# A nanobody against 2-amino-4-hydroxy-6-hydroxymethyldihydropteridine pyrophosphokinase

The target is bacterial 2-amino-4-hydroxy-6-hydroxymethyldihydropteridine pyrophosphokinase.

Target sequence: MGKRVYLGLGSNLGNKEQIIKKAIDRIGERVGTVAAVSSFYKTEPWGYQSVHTFCNAAIAVDTDLSPEEVLLAVQAIERELGSKNHRKSDGSYADRLIDIDLLDYDGEVVDSYALVLPHPYMHKRTFVMEPLAEIAPQWRHPVLGKTAAEILAGLHA

Starting nanobody, numbered sequentially rather than by an antibody scheme: QVQLVESGGGLVQAGDSLTLSCAASGRTAILKAAGWFRQHPGKEREFVASIRLSDGSTYYADSVKGRFTISRDDVKNMVYLQMNSLKPEDTAVYYCAAAVFAVDVTSAEGYDYWGQGTQVTVSS

Here is the predicted structure of the unmutated complex.
Amino acid sequence: MGKRVYLGLGSNLGNKEQIIKKAIDRIGERVGTVAAVSSFYKTEPWGYQSVHTFCNAAIAVDTDLSPEEVLLAVQAIERELGSKNHRKSDGSYADRLIDIDLLDYDGEVVDSYALVLPHPYMHKRTFVMEPLAEIAPQWRHPVLGKTAAEILAGLHA
Amino acid sequence: QVQLVESGGGLVQAGDSLTLSCAASGRTAILKAAGWFRQHPGKEREFVASIRLSDGSTYYADSVKGRFTISRDDVKNMVYLQMNSLKPEDTAVYYCAAAVFAVDVTSAEGYDYWGQGTQVTVSS
């Protein structure tokens, strides 16, 4: 029986929506069945000192992979999609095109050196909780005991 | 969890160099970014430099570009800020910070762990 997984996706470089959509296609091929996809959310500056804008989404996936296998698969997808322009001609590094974060794996609490689930500090980030609450408002954080909707409401206050 | 401890601050003359160090301990494998921020007296904390831990990409505030260099040692779990050609306006408390998300590496709101700060004073 498959396990429900929630992933966060973000991009701050290039055509952000296309890159996120490509990442979702690769997740469907390698991780499992994509059951839900949030709207794409763009972050506007607040006291803005950053030169980058961001685009974020969340997805729900049903998988037969273990938490560690999901982590490895999303890391491989990040590398494959983000390797373009990895090193500039002057030897400097370019920004990543895509970040994929494992947020939750079937409500499991994992606390190992390489993997912490639910994702640490996800509950403090609107760019995580807003797309997640769209697709899974009743998802309950296994440590905090609050739903995604409740957590998001606390962030907007 | 993760603890960050800064060192290397002090009193120096304008034009001098100084290296700040940040030692990370605890669950450091979950970290995606590290950075340096500074706080001038009576002002809000401002971005200085940051590094993505996955690929080593670096970012600098315009006011320090060309003078400051961020680097890291993954074996020792250390992050460094080399500060060259110091000016009196560089006088501030410098904070090491680390993040579990690498989405916004130049904004303080993007950072989850903070050190205690180390004072840098540059006299003319």

Every structure and binding outcome here comes from computation, and none from experiment.

## CDR2 and F101 of CDR3

Q: How is the thermodynamic favourability of binding affected by the binder mutation D55R?

A: It is predicted to be essentially unaffected. In CDR2, D55 only grazes target H86 and R96. The longer arginine rests against target L97, while binder R27 loses its packing with target Y113. The gain and loss may offset each other, and the starting design remains the running best.

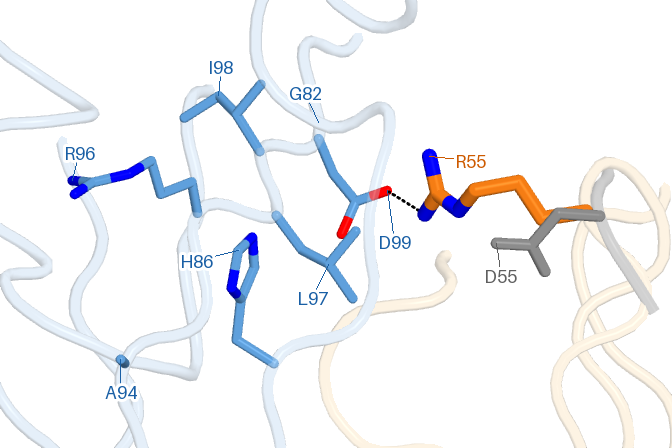
D55R, with the old side chain in gray, the new one in orange and target residues, including H86, R96 and L97, in blue. Only one of the repeated predictions is pictured each time, with dashes for its possible hydrogen bonds; the text goes by what most predictions agree on, which may be fewer bonds.

Q: Were the binder to carry G56Q, how would it fare relative to the running best?

A: Likely on par, by the prediction. Neither glycine nor glutamine keeps up a contact with the target from this CDR2 position, so the added amide seems to find no partner. Binder R27 again slips off target Y113. The mutation is not kept.

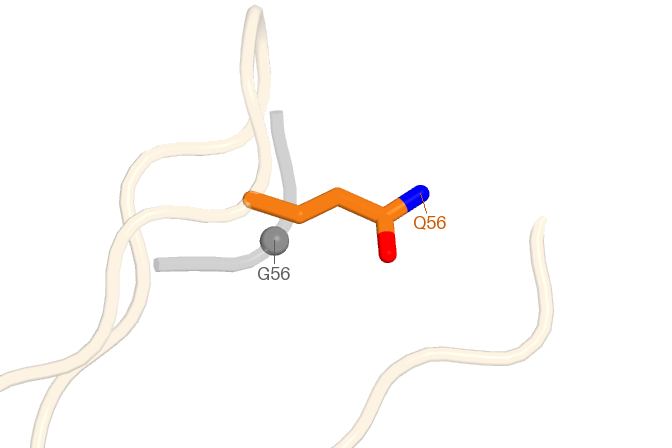
G56Q, with no target residue near enough to be drawn.

Q: Does S57L/F101P favour binding or disfavour it?

A: It strongly disfavours predicted binding and is discarded. Beforehand, binder S57 hydrogen-bonds to the backbone of target A94, and F101 in CDR3 nestles among target D101, H119, M122, R125, F127 and V128. The mutant cannot be placed reliably on the target. Proline removes the aromatic ring and constrains the loop, a plausible cause, though this design cannot separate the two mutations.

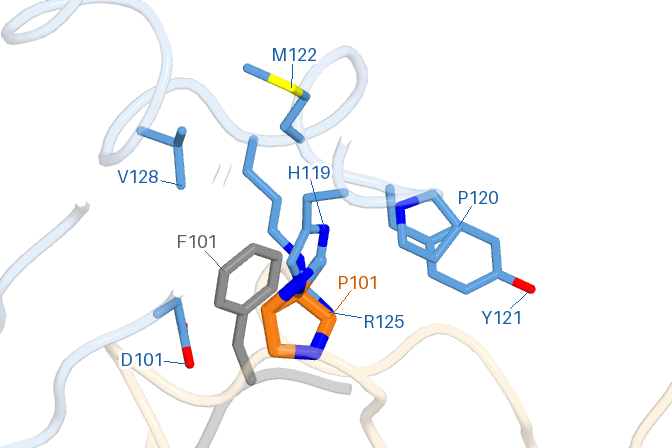
F101P, with target residues including D101, H119, M122, R125 and V128.

## The middle of CDR3, with CDR1 and CDR2

Q: What does V105D do to the thermodynamic favourability of binding?

A: It goes up in the prediction, and this design becomes the running best. V105 in CDR3 has no lasting contact with the target, whereas aspartate lies against target W46. The site appears to suit a small, charged side chain, although no salt bridge is seen to account for the gain.

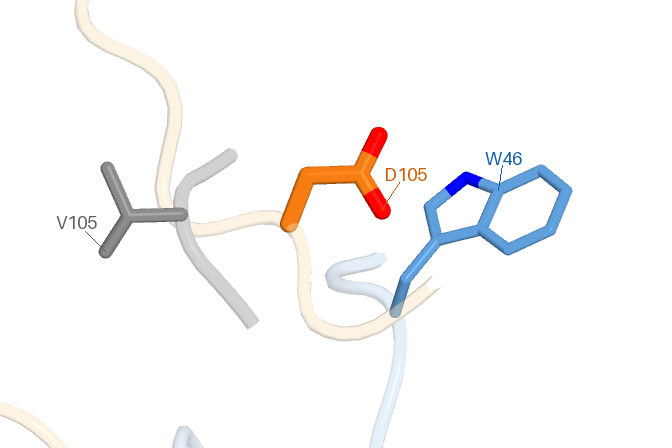
V105D beside target W46.

Q: With V103Q added, how would the binder compare with the running best?

A: It is expected to bind better, so Q103 is carried forward with D105. Valine at this CDR3 position contacts target F127. Glutamine keeps that contact, also lies against target F54 and hydrogen-bonds to target N56. Its methylene groups can sit beside aromatic rings while its amide reaches a polar partner, which probably explains the fit.

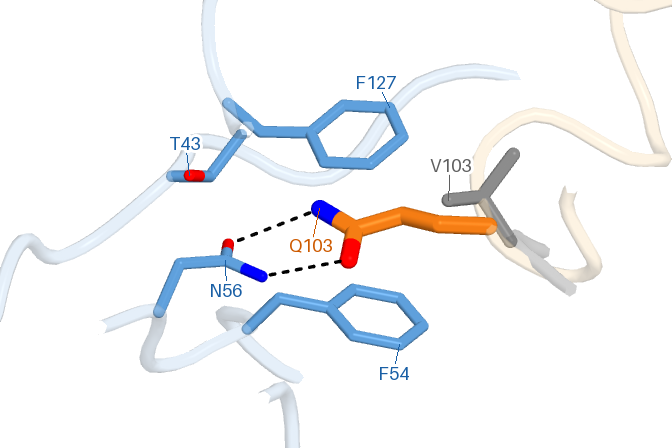
V103Q among target T43, F54, N56 and F127.

Q: Is binding favoured or disfavoured by A29N/D104I?

A: Favoured, as modelled, and both mutations join the running best. In CDR1, asparagine preserves alanine's packing against target Y113 and adds a hydrogen bond to that residue's backbone. In CDR3, D104 had rested on target F127, while isoleucine only brushes target F54. Binder D55 also gains a hydrogen bond to the backbone of target R96. The new bonds may help, as may removing a charge from beside an aromatic ring, but neither mutation can be credited alone.

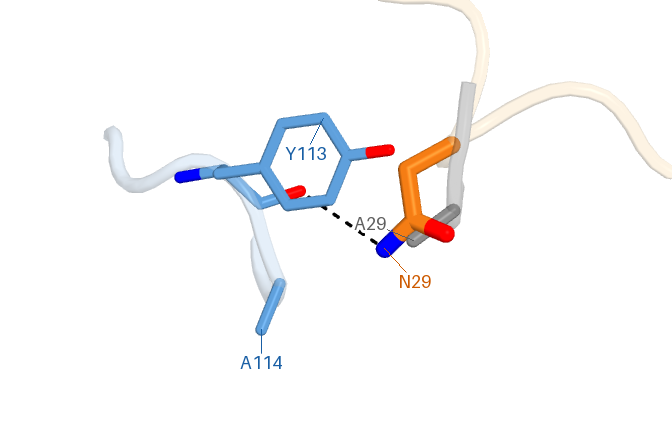
A29N beside target Y113 and A114.

Q: How does the thermodynamic favourability of binding respond to S57Y/S107P?

A: The computed favourability hardly moves, and the running best stands. S57 in CDR2 by now only skims target D95, and the much larger tyrosine merely skims target H52 and D95. In CDR3, proline turns serine's marginal contact with target W46 into closer packing, and binder D105 picks up target F127. Extra contact evidently need not improve a design.

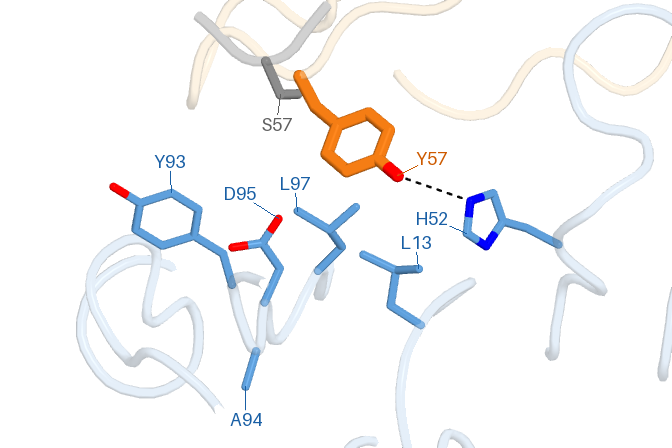
S57Y, with target residues including H52, Y93, A94 and D95.

Q: Were the binder to carry Q103L, how would it fare against the target?

A: Far worse than the running best, according to the prediction, so glutamine stays. Leucine still lies against target F54 and F127 but cannot hydrogen-bond to target N56. New packing of binder A102 with target D99, and of binder T106 with target Y48, does not compensate. Valine and leucine both trail glutamine, which suggests that the polar tip matters more here than hydrophobic bulk.

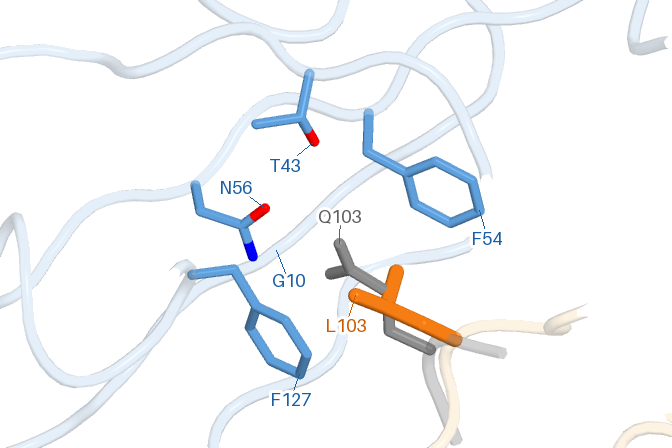
Q103L among target G10, T43, F54, N56 and F127.

Q: Does D55H/S107D favour binding or disfavour it?

A: Neither, it seems from the prediction, and the pair is left behind. Histidine in CDR2 trades aspartate's hydrogen bond to the backbone of target R96 for packing against target L97, which binder R52 now contacts too. In CDR3, position 107 loses its faint touch on target W46. As with D55R, position 55 appears to tolerate a different way of meeting the target.

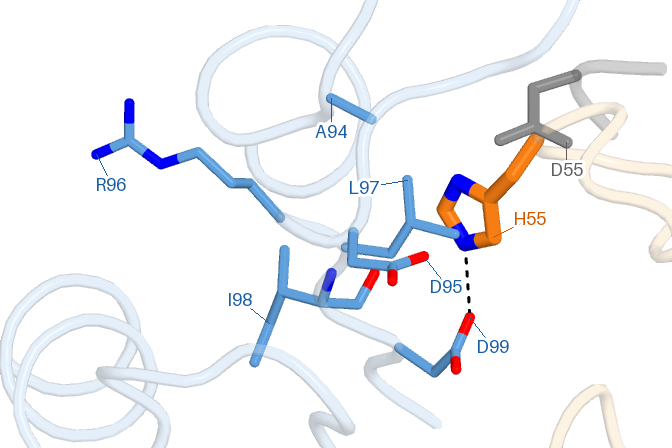
D55H alongside the target stretch from A94 to D99.

Q: How is the thermodynamic favourability of binding affected by D105K?

A: It is predicted to go down, so D105 is retained. In the running best, this CDR3 aspartate hydrogen-bonds to the backbone of target W46 and sits against target W46 and S50. Lysine instead lies along target P45, W46 and F54, and the binder shifts. Binder T106 gains packing and a backbone hydrogen bond with target Y48, while binder D55 exchanges its bond to target R96 for contact with L97. A short hydrogen-bond acceptor probably fits this target loop better than a long, positive donor.

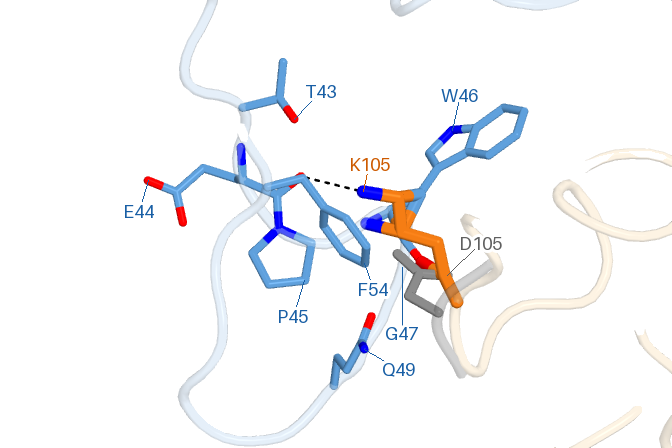
D105K, with target residues including P45, W46 and F54.

Q: How would a binder carrying N29K/A102V fare relative to the running best?

A: Its modelled binding is worse, and neither mutation is kept. Lysine in CDR1 still leans on target Y113 but lacks asparagine's hydrogen bond to the backbone there. In CDR3, A102 scarcely reaches target D99, whereas valine presses against it. The lost bond could be responsible, as could placing a nonpolar group against a carboxylate.

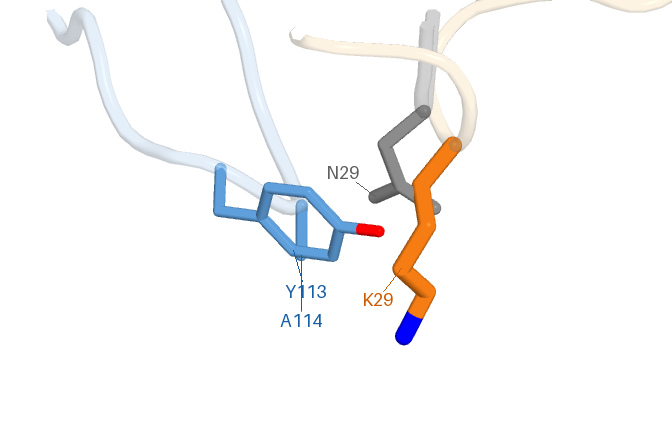
N29K beside target Y113 and A114.

Q: Does K32Y/D105W work for binding or against it?

A: Heavily against it in the prediction, leaving the running best unchanged. K32 in CDR1, which began in a salt bridge with target D101, is only lightly touching it at this stage. Binder D105 holds target W46 and S50. No dependable placement emerges for the mutant, so its contacts cannot explain the result. The bulky rings may be hard to accommodate, and tryptophan cannot accept hydrogen bonds as aspartate does.

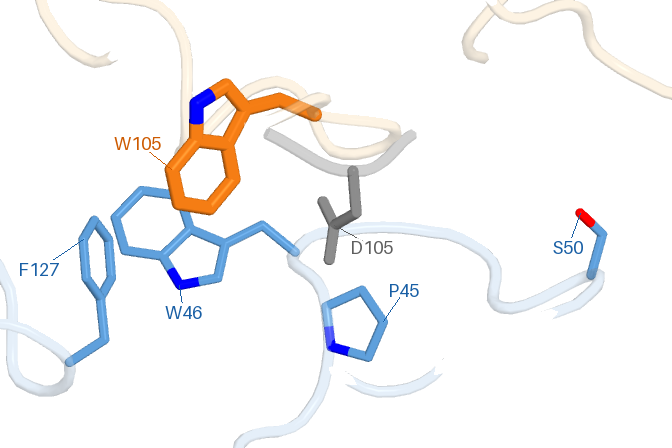
D105W with target P45, W46, S50 and F127.

## The target surface around H119, R125 and F127

Q: What happens to the thermodynamic favourability of binding with T58I/F101L?

A: It is computed to fall sharply, and the design is set aside. T58 in CDR2 has no stable target contact, and isoleucine just grazes target Y93. In CDR3, leucine keeps phenylalanine's contacts with target H119, R125, F127 and V128 but loses D101 and M122. The binder moves, its V100 leaves target H119, and its own Y113 gains a hydrogen bond to target Y121. The contacts cast suspicion on F101L, though a double mutation cannot settle the matter.

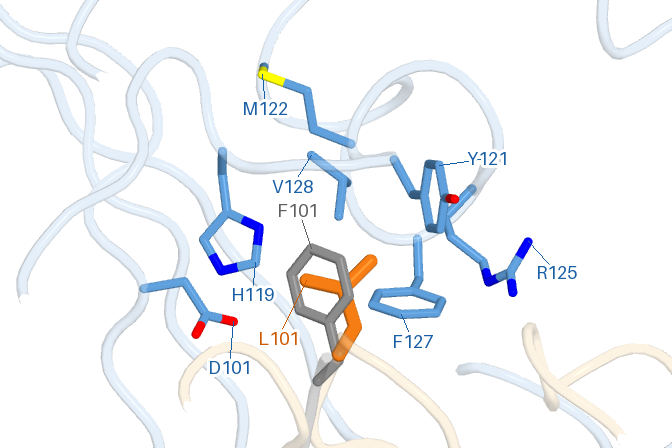
F101L in the T58I/F101L design, with target residues including D101, H119, M122 and F127.

Q: Were the binder to carry F101L alone, how would it compare with the running best?

A: It is expected to fare far worse, so F101 stays. Leucine contacts target D101, H119, R125 and V128 but misses M122 and F127, and the binder resettles. Hydrogen bonds form from binder S50 to target R96, from binder R52 to the backbone of target I98, and from the backbone of binder V100 to target H119. Meanwhile binder D55 and G110 lose their bonds to target R96 and R125 respectively, and binder Q103 leaves target F54. Replacing the ring is thus enough for a large predicted loss.

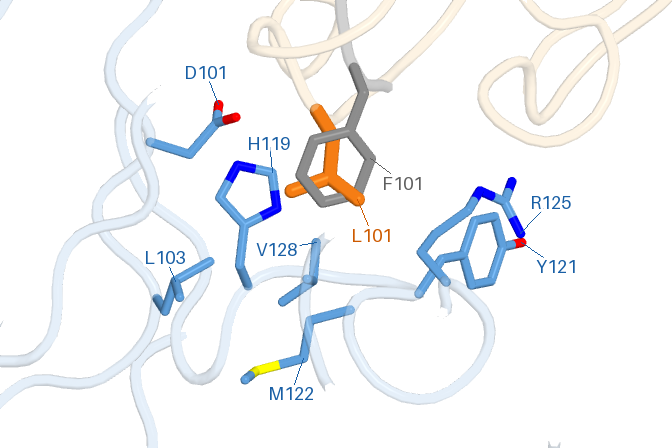
F101L alone, with target residues including D101, H119, M122, R125 and V128.

Q: Does S54A/F101I favour binding or disfavour it?

A: It greatly disfavours modelled binding and is dropped. Alanine in CDR2 lacks the hydroxyl through which S54 bonds to target R96. Isoleucine in CDR3 retains target H119, R125 and F127 but gives up D101, M122 and V128. As the binder shifts, its Y59 meets target H52 and its V100 leaves target Y121. Either mutation may contribute, although the result fits a need for a broad, flat side chain at 101.

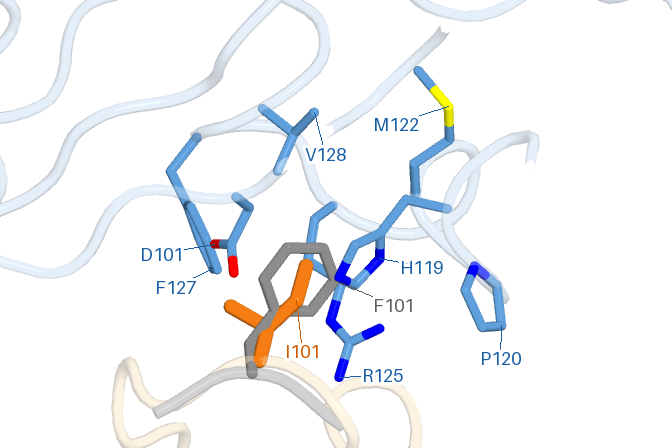
F101I, with target residues including H119, M122, R125, F127 and V128.

Q: How is the thermodynamic favourability of binding affected by I30L/G110D?

A: It is predicted to rise, and this design becomes the running best. In CDR1, I30 only brushes target V116 and P120, while the differently branched leucine settles against V116. In CDR3, position 110 bonds to target R125 through its backbone both before and after. Aspartate's charge may complement that arginine, but no salt bridge appears. Elsewhere, binder Y59 gains packing with target H52, and binder D105 gains hydrogen bonds to target S50 and the backbone of V51. The benefit cannot be assigned to either mutation individually.

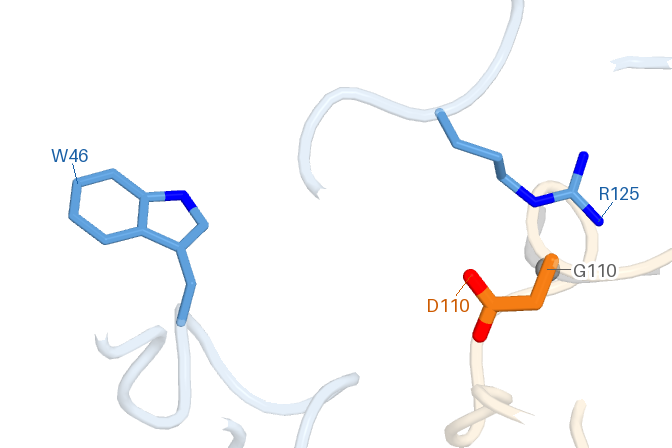
G110D with target W46 and R125.

Q: How would F101L fare in the running best that now includes L30 and D110?

A: Far worse in the prediction, so phenylalanine is kept. Leucine holds on to target H119, R125, F127 and V128 but loses D101 and M122, and binder V100 parts from target H119. This time the loss comes without a notable shift of the binder, which points to poorer filling of the site itself.

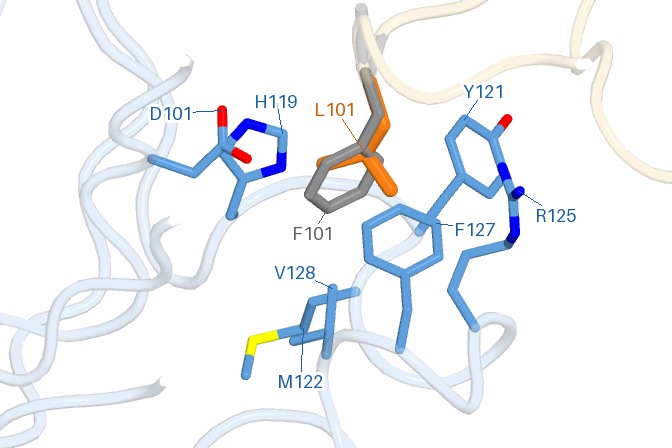
F101L, with target residues including D101, H119, M122, F127 and V128.

## What this target wants from a binder

The best design overall carries A29N/I30L/V103Q/D104I/V105D/G110D. It is predicted to bind far better than the start, and its interface is modelled with confidence.

Final sequence: QVQLVESGGGLVQAGDSLTLSCAASGRTNLLKAAGWFRQHPGKEREFVASIRLSDGSTYYADSVKGRFTISRDDVKNMVYLQMNSLKPEDTAVYYCAAAVFAQIDTSAEDYDYWGQGTQVTVSS

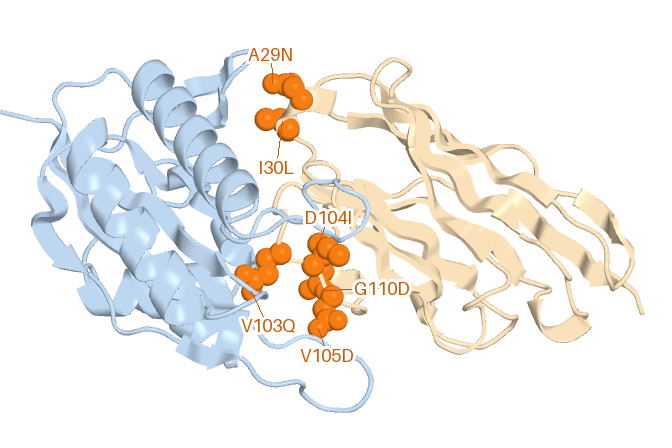
The whole final complex, with the target in pale blue, the binder in pale orange and side chains that differ from the start as orange spheres.

The predictions favour an interface centred on CDR3. Binder position 101 wants phenylalanine, spanning target D101, H119, M122, R125, F127 and V128. Position 103 does best with glutamine, which meets target F54 and F127 while bonding to N56. Position 105 prefers aspartate, which ends up hydrogen-bonded to the target loop from S50 to H52.

In CDR1, the predictions favour N29 against target Y113 and L30 against target V116, though these arrive paired with binder I104 and D110 respectively. Salt bridges from binder R27, R52 and D112 to target D111, D99 and R125 respectively appear in both the starting and final designs, but no mutation tests them. The changes tried at binder positions 55, 56 and 107, and tyrosine at 57, make little difference.

The predictions argue against leucine at 101 or 103 and lysine at 105. Proline or isoleucine at 101, K32Y/D105W and N29K/A102V also look best avoided, although that evidence comes only from double mutations.